# Editing a nanobody against a DUF4440 domain-containing protein

Target, a DUF4440 domain-containing protein from Micromonosporaceae: MPGAHTRHTMGGKRKESRRDSAMTISAASRPVSADDQASVLRFIQKITDSWNANEAEPLCEVYADDASILLPGAILKGRPTITEWMAAAFAGKWKGTHVLGHPLEYRYITDDVLLVVTHGGAYRPGATEVPVEHAIRGMWLFIRDDSEVGWTITAYANTPVFGTIELPETHLQ

Starting nanobody, numbered sequentially rather than by an antibody scheme: QVQLVESGGGLVQVGGSLRLSCVVSGSVSTIFAMGWYRQAPGKRREMVADIFSNGIRIYAGSVKGRFTISRDNAKKTSYLQMNNVKPEDTGVYYCRLYSYGSYWGQGTQVTVSS

Predicted complex (target, then binder):
Amino acid sequence: MPGAHTRHTMGGKRKESRRDSAMTISAASRPVSADDQASVLRFIQKITDSWNANEAEPLCEVYADDASILLPGAILKGRPTITEWMAAAFAGKWKGTHVLGHPLEYRYITDDVLLVVTHGGAYRPGATEVPVEHAIRGMWLFIRDDSEVGWTITAYANTPVFGTIELPETHLQ
Amino acid sequence: QVQLVESGGGLVQVGGSLRLSCVVSGSVSTIFAMGWYRQAPGKRREMVADIFSNGIRIYAGSVKGRFTISRDNAKKTSYLQMNNVKPEDTGVYYCRLYSYGSYWGQGTQVTVSS
Repeated sequence: MPGAHTRHTMGGKRKESRRDSAMTISAASRPVSADDQASVLRFIQKITDSWNANEAEPLCEVYADDASILLPGAILKGRPTITEWMAAAFAGKWKGTHVLGHPLEYRYITDDVLLVVTHGGAYRPGATEVPVEHAIRGMWLFIRDDSEVGWTITAYANTPVFGTIELPETHLQ
Repeated sequence: QVQLVESGGGLVQVGGSLRLSCVVSGSVSTIFAMGWYRQAPGKRREMVADIFSNGIRIYAGSVKGRFTISRDNAKKTSYLQMNNVKPEDTGVYYCRLYSYGSYWGQGTQVTVSS
């Protein structure tokens, strides 16, 4: 950190920086900046454009090398595995689909780690709506980096917006 | 300062219709989507419908086929047309705006009576 700046380090500010605890958790309670929100929205648009072209390789450039993705029916680790899986999906069940979505919330985990919750889903060109069974909420973990976009995705998971998890019946209920 | 003002709530008979409106006032540079949520007494606020800037809509399963969301971009207004209302549609309906941030209206009461 000797070159710092500015992210507290400190401080400086002073030579002493507060970084305080090793976890930099203090940033987690503050509003996400307009600049960071805008950059994440541009990132999400890039993902949308790549999906809508049904092109797995450009889409998967957004993921970190060691990213983890949790989708209904799949646990994927690492960009090569994610890319191969998504290419197969675009050749099958995702063929011809478009997606859309928007952030519902942004939250700093640290100054360089951003959690975003999104709402959206998949639809086919010419449709007027996302089918109920294809509406999803996503949770994205973004890591700030030196790329042109400024972020990479280290983790993503989604869940259907509508539906319940069936639990085992019990004799007490 | 961005404000969302709902209107159109009130009392409606089962099977009837009601139209809610939400007008955005103030400066907002980009609207990515507009939506409606509702909250019945003792329940969590739940999504009812969203409409995105490209016109694509998302509906809750419980309202699909009965409710229609639309928007007028020139007026910065969203509408929720509620048809064939049921008692479980009773609640406070909140407009939501998705921009570089998320904004909520104050809510408008809808009460479905038999």

All structures and binding effects here are computed predictions, not experimental findings.

## 1. Y100V

True or false: relative to the starting design, Y100V would favor binding to the target? True, the prediction improves. In the binder's CDR3, Tyr100 lies against Ala38 and Leu41 of a target helix, whereas valine meets Gln37 of the same helix. A compact, branched side chain may fit this surface more easily than a large ring. This variant becomes the reference, the best design so far, on which further edits are made.

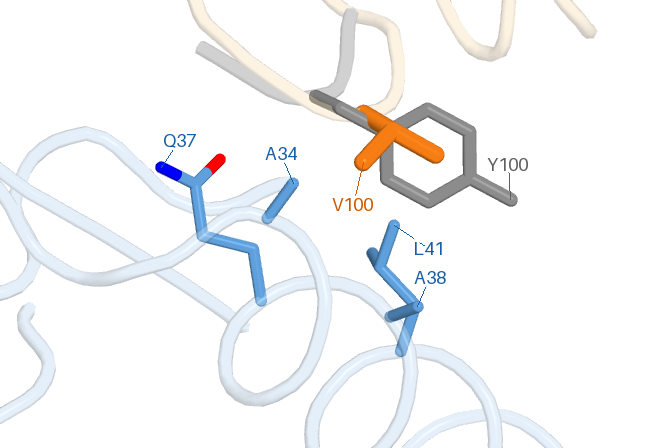
Y100V, with the old side chain in gray, the new one in orange, and target Ala34, Gln37, Ala38 and Leu41 in blue. These views use one predicted model apiece and draw its polar contacts as dashes; the text goes by what most predictions agree on, which may be fewer bonds.

## 2. R57K

After R57K, how well does this binder bind? The prediction is about as well as before. Arg57 in the binder's CDR2 forms backbone-to-backbone hydrogen bonds with target Thr128 and Val130, and lysine keeps them. These bonds do not use the side chain, which probably explains why another long, positive residue serves equally well. The reference keeps arginine.

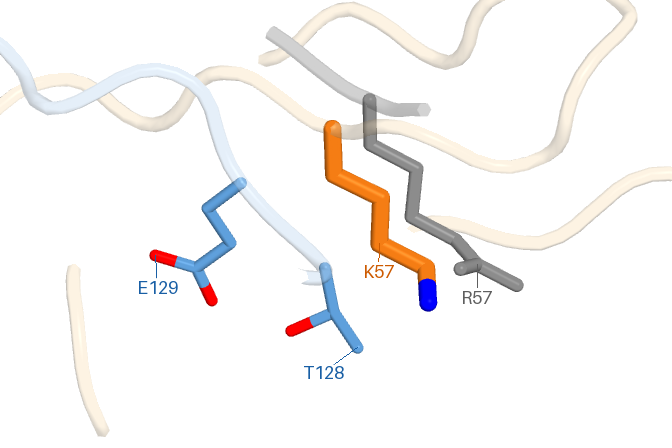
R57K beside target Thr128 and Glu129.

## 3. Y59N

True or false: Y59N would cost the binder some of its binding? False; predicted binding is retained. The binder's Tyr59 rests against target Glu129, while asparagine hydrogen-bonds to that loop residue. One kind of contact seems to compensate for the other, and the edit is not carried forward.

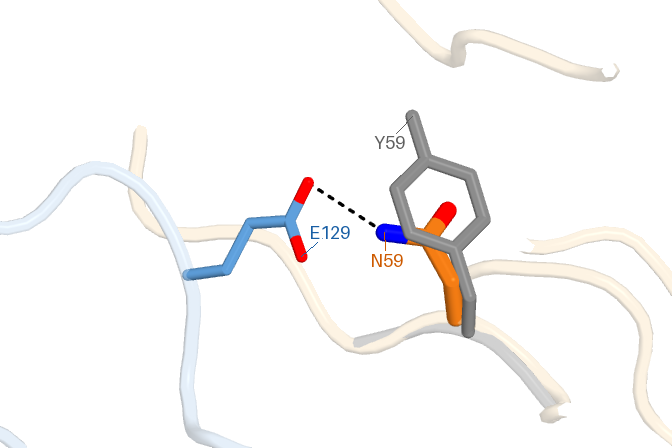
Y59N beside target Glu129.

## 4. I56L and I58F

Relative to the reference, would I56L with I58F favor binding? No, the pair is predicted to disfavor it. At binder position 56, leucine keeps isoleucine's contacts with target Leu100, Tyr123, Thr128 and Glu129 and adds Ala127. At position 58, phenylalanine trades target Gly120 and Val130 for His119 and Ala135. Both CDR2 sites stay hydrophobic, so shape may be the difficulty, but neither edit can be blamed alone. The reference stands.

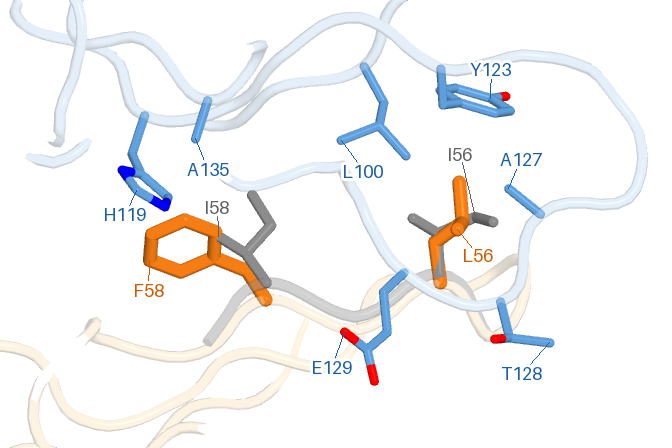
I56L and I58F among target Leu100, His119, Tyr123, Ala127, Thr128, Glu129 and Ala135.

## 5. I56F and Y59T

After I56F and Y59T, how well does this binder bind? It is expected to bind far less well. In the reference, binder Ile56 nestles among target Leu100, Tyr123, Thr128 and Glu129, and binder Tyr59 also touches that glutamate. The variant cannot be placed reliably on the target, so its contacts are unknown. A ring at 56 might crowd the site, though the threonine could contribute too. Both edits are dropped.

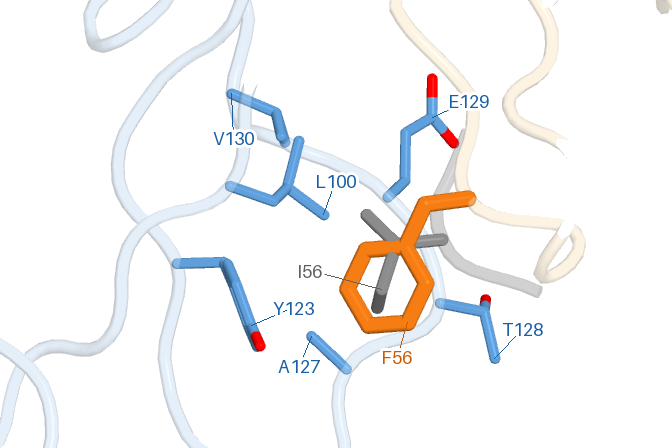
I56F with target Leu100, Tyr123 and the stretch from Ala127 to Val130.

## 6. D50L

True or false: D50L would cost the binder some of its binding? True, and the predicted loss is large. The binder's Asp50, in CDR2, only grazes target His102 and His119 in this reference, while leucine presses against both. Closer contact is not necessarily better: histidines can donate hydrogen bonds and may prefer a carboxylate neighbor to a hydrocarbon. Aspartate stays.

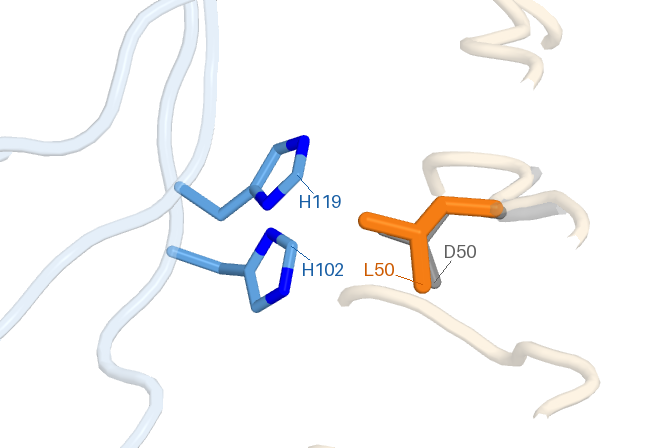
D50L beside target His102 and His119.

## 7. D50L and I56L

Would D50L together with I56L favor binding relative to the reference? No, computed binding is far worse. Binder Asp50 lies near the target's His102 and His119, and binder Ile56 against its Leu100, Tyr123, Thr128 and Glu129, but no trustworthy arrangement emerges for the variant. Since D50L alone is very damaging, this result says little about I56L. Neither is kept.

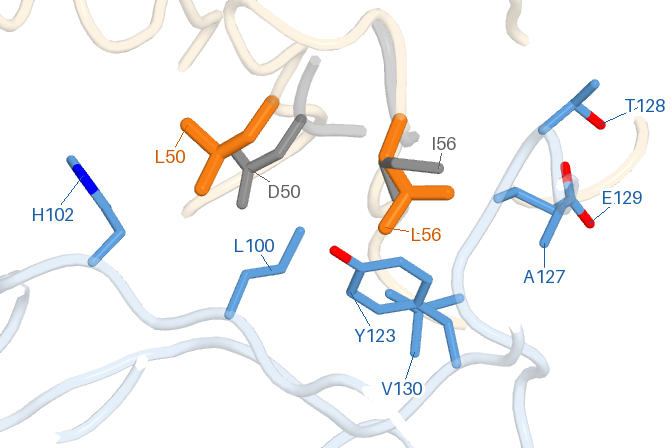
D50L and I56L with target Leu100, His102, Tyr123 and Ala127 through Val130.

## 8. I58F and S99G

After I58F and S99G, how well does this binder bind? Better than before, by prediction. Binder Phe58 keeps isoleucine's contacts with target Gly120 and Val130 and adds Leu100, His119 and Ala135. In CDR3, Ser99 only brushes target Leu41, while glycine also comes lightly against target Gln37, Pro103 and Tyr106.

Elsewhere, binder Val100 gains target Ala38, while binder Ala60 and Tyr98 lose target Phe162 and Leu104, respectively. The ring may cover more surface and glycine may let CDR3 settle, but this variant cannot separate the two effects. Both edits enter the reference.

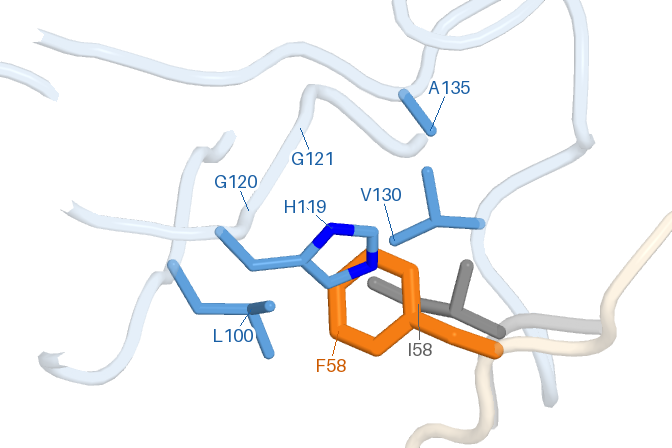
I58F among target Leu100, His119, Gly120, Gly121, Val130 and Ala135.

## 9. F32W

True or false: F32W would cost the binder some of its binding? False; modelled binding holds about level. Phe32 in the binder's CDR1 leans on target Leu41, and so does tryptophan. The larger ring finds no new partner, which suggests that either aromatic covers this helix residue adequately. The reference keeps phenylalanine.

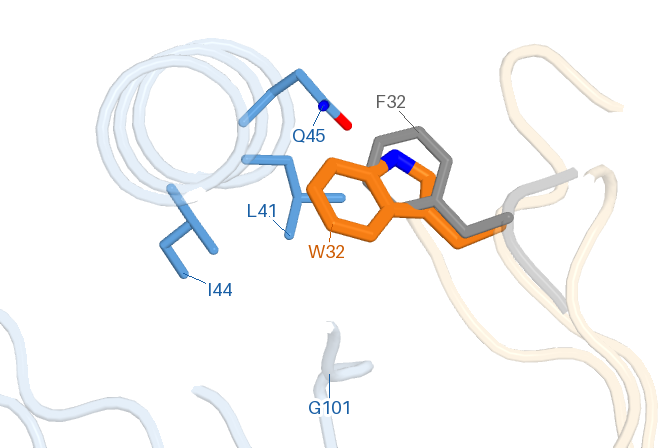
F32W near target Leu41, Ile44, Gln45 and Gly101.

## 10. F52T

Relative to the reference, would F52T favor binding? No, it is predicted to weaken it. The binder's Phe52, in CDR2, spans Leu100, Gly101 and His102 on a target strand, but threonine reaches only Leu100. Binder Arg57 gains contact with target Glu129, and binder Val100 loses target Gln37. A broad ring probably suits the flat surface around a strand glycine better than a small polar group does. The edit is discarded.

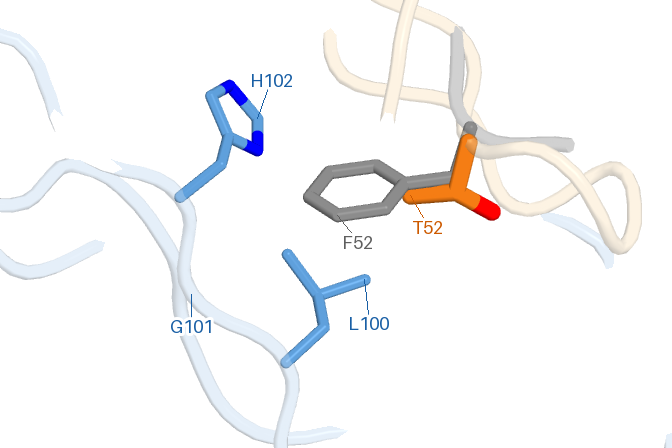
F52T beside target Leu100, Gly101 and His102.

## 11. I56K

After I56K, how well does this binder bind? Far less well, the prediction says. The variant has no dependable bound position, so its contacts cannot be read. Although target Glu129 offers an opposite charge, binder Ile56 also touches target Leu100 and Tyr123, and burying a charge against them is probably costly. Isoleucine stays.

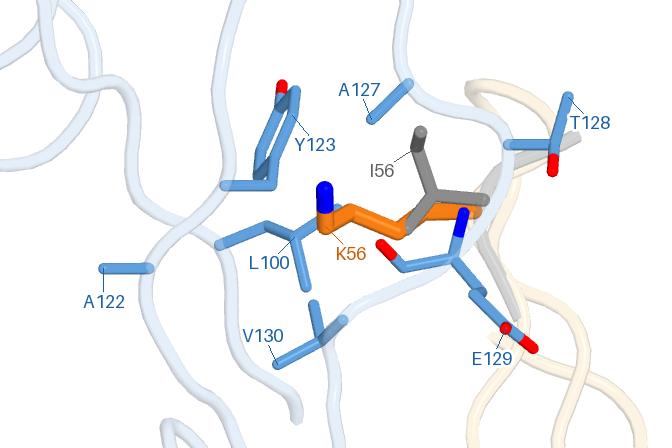
I56K laid onto the earlier design's pose, with target Leu100, Ala122, Tyr123 and Ala127 through Val130.

## 12. F52I and R57F

Would F52I with R57F cost the binder some of its binding? Yes, a great deal in the prediction. In the reference, binder Phe52 covers target Leu100 through His102, and binder Arg57 pairs its backbone with target Thr128 and Val130. The variant's placement is too uncertain to show what survives. Losing the ring at 52 may hurt, as F52T suggests, but the share due to R57F is unknown. The reference is unchanged.

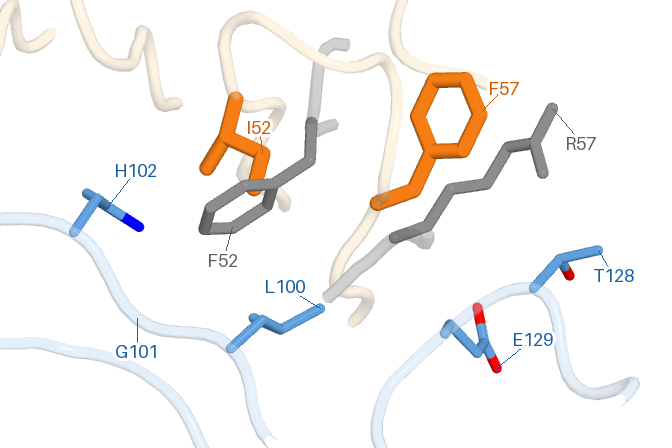
F52I and R57F with target Leu100, Gly101, His102, Thr128 and Glu129.

## 13. F58L and Y59F

True or false: relative to the reference, F58L with Y59F would favor binding? False; predicted binding is essentially unaffected. Binder Leu58 keeps target His119, Gly120 and Val130 but gives up Leu100 and Ala135. Binder Phe59 rests on target Glu129 as tyrosine does. Unless the edits offset each other, neither the ring at 58 nor the hydroxyl at 59 seems essential. Neither edit is adopted.

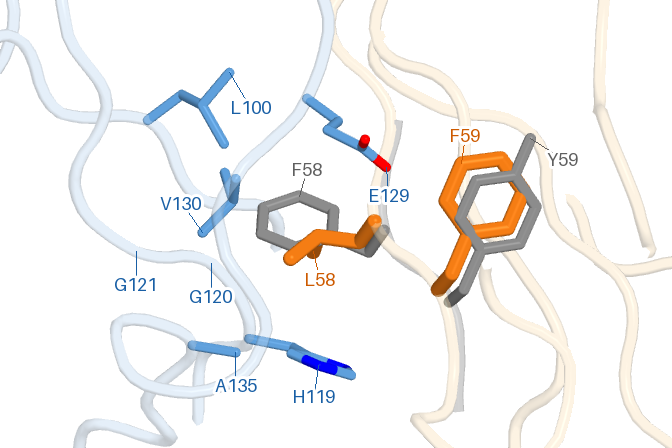
F58L and Y59F among target Leu100, His119, Gly120, Glu129, Val130 and Ala135.

## 14. D50L

After D50L on the current reference, how well does this binder bind? Predicted binding is again far weaker. Here binder Asp50 touches and hydrogen-bonds to target His102. Leucine contacts target His102 and His119 but cannot make that bond, and renewed contact between binder Tyr98 and target Leu104 does not compensate. The same loss in two backgrounds suggests a preference for a polar partner beside these histidines, so aspartate remains.

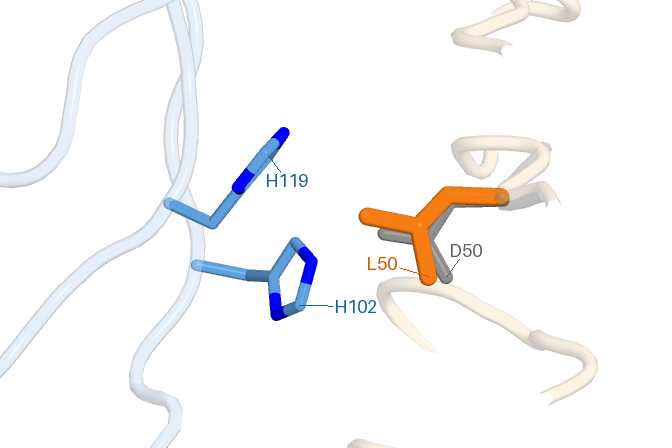
D50L with target His102 and His119.

## 15. R96Y

True or false: R96Y would cost the binder some of its binding? True, the computed loss is large. Arg96 in the binder's CDR3 hydrogen-bonds to the backbone of target Leu104. Tyrosine instead lies against target His102 and hydrogen-bonds to it and to the backbone of Pro103.

Binder Tyr98 gains target Leu41 and Pro103, but binder Val100 loses target Ala34 and Gln37, and binder Gly101 loses its backbone bond to that glutamine. The new contacts appear to come at the expense of CDR3's hold on the helix. Arginine stays.

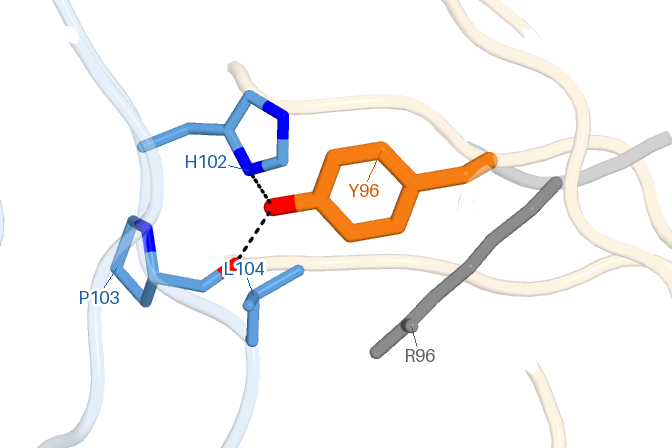
R96Y beside target His102, Pro103 and Leu104.

## 16. A33G

Relative to the reference, would A33G favor binding? Yes, predicted binding improves. Ala33 in the binder's CDR1 sits against target His102, which glycine hardly reaches. Meanwhile, binder Phe52 gains contact with target Gly120. Removing the methyl group may relieve crowding and let that ring settle closer. The edit joins the reference.

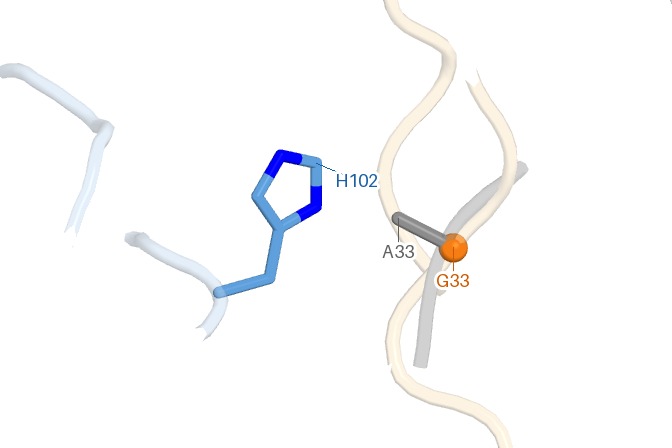
A33G beside target His102.

## 17. G99S

After G99S, how well does this binder bind? It is expected to bind less well. The backbone of binder Gly99 hydrogen-bonds to target Tyr106, whereas serine loses that bond and only skims target Gln37, Leu41 and Tyr106. Glycine probably permits a backbone shape that serine adopts less readily. This reversal supports a contribution from the earlier S99G edit, at least in this background, and glycine is kept.

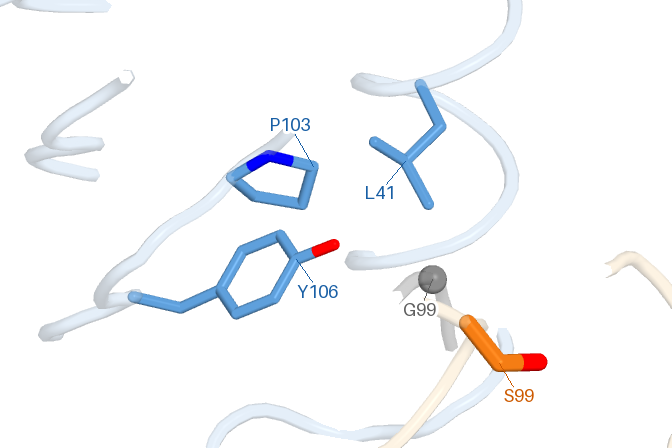
G99S near target Leu41, Pro103 and Tyr106.

## The resulting design and what the target wants

The best design is variant 16, which carries A33G, I58F, S99G and Y100V. It is predicted to bind far better than the starting nanobody, with a confidently modelled interface.

Final sequence: QVQLVESGGGLVQVGGSLRLSCVVSGSVSTIFGMGWYRQAPGKRREMVADIFSNGIRFYAGSVKGRFTISRDNAKKTSYLQMNNVKPEDTGVYYCRLYGVGSYWGQGTQVTVSS

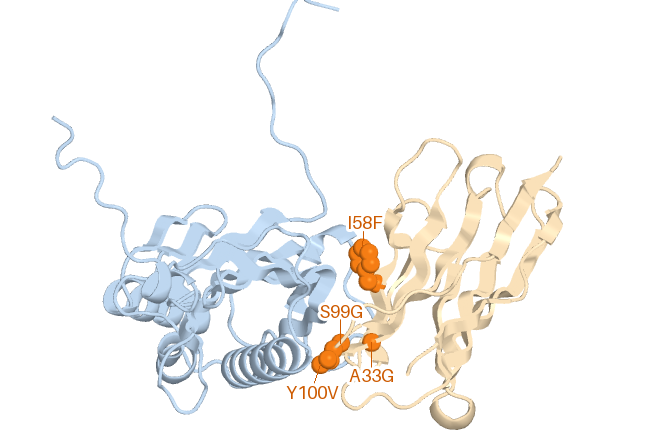
The final complex, with the target in pale blue, the binder in pale orange and the side chains that differ from the start as orange spheres.

In the binder's CDR2, the predictions favor an aromatic ring at 52 over the target strand from Leu100 to His102, isoleucine at 56 against target Leu100 and Tyr123, and aspartate at 50 beside the target histidines. Binder position 58 suits a hydrophobic side chain, with phenylalanine finally meeting target His119, Val132 and Ala135. Position 57 bonds through its backbone and accepts arginine or lysine, while 59 tolerates some variety. Binder Asn54 hydrogen-bonds to target Tyr123 and binder Lys64 forms a salt bridge with target Glu129, though no variant tests either.

In CDR3, the predictions favor Arg96 reaching the backbone of target Leu104, glycine at 99, and a compact valine at 100 against the target helix. In CDR1, they favor glycine at 33 and accept phenylalanine or tryptophan at 32.

They argue most strongly against leucine at binder position 50, lysine at 56 and tyrosine at 96, and also against threonine at 52 and serine at 99.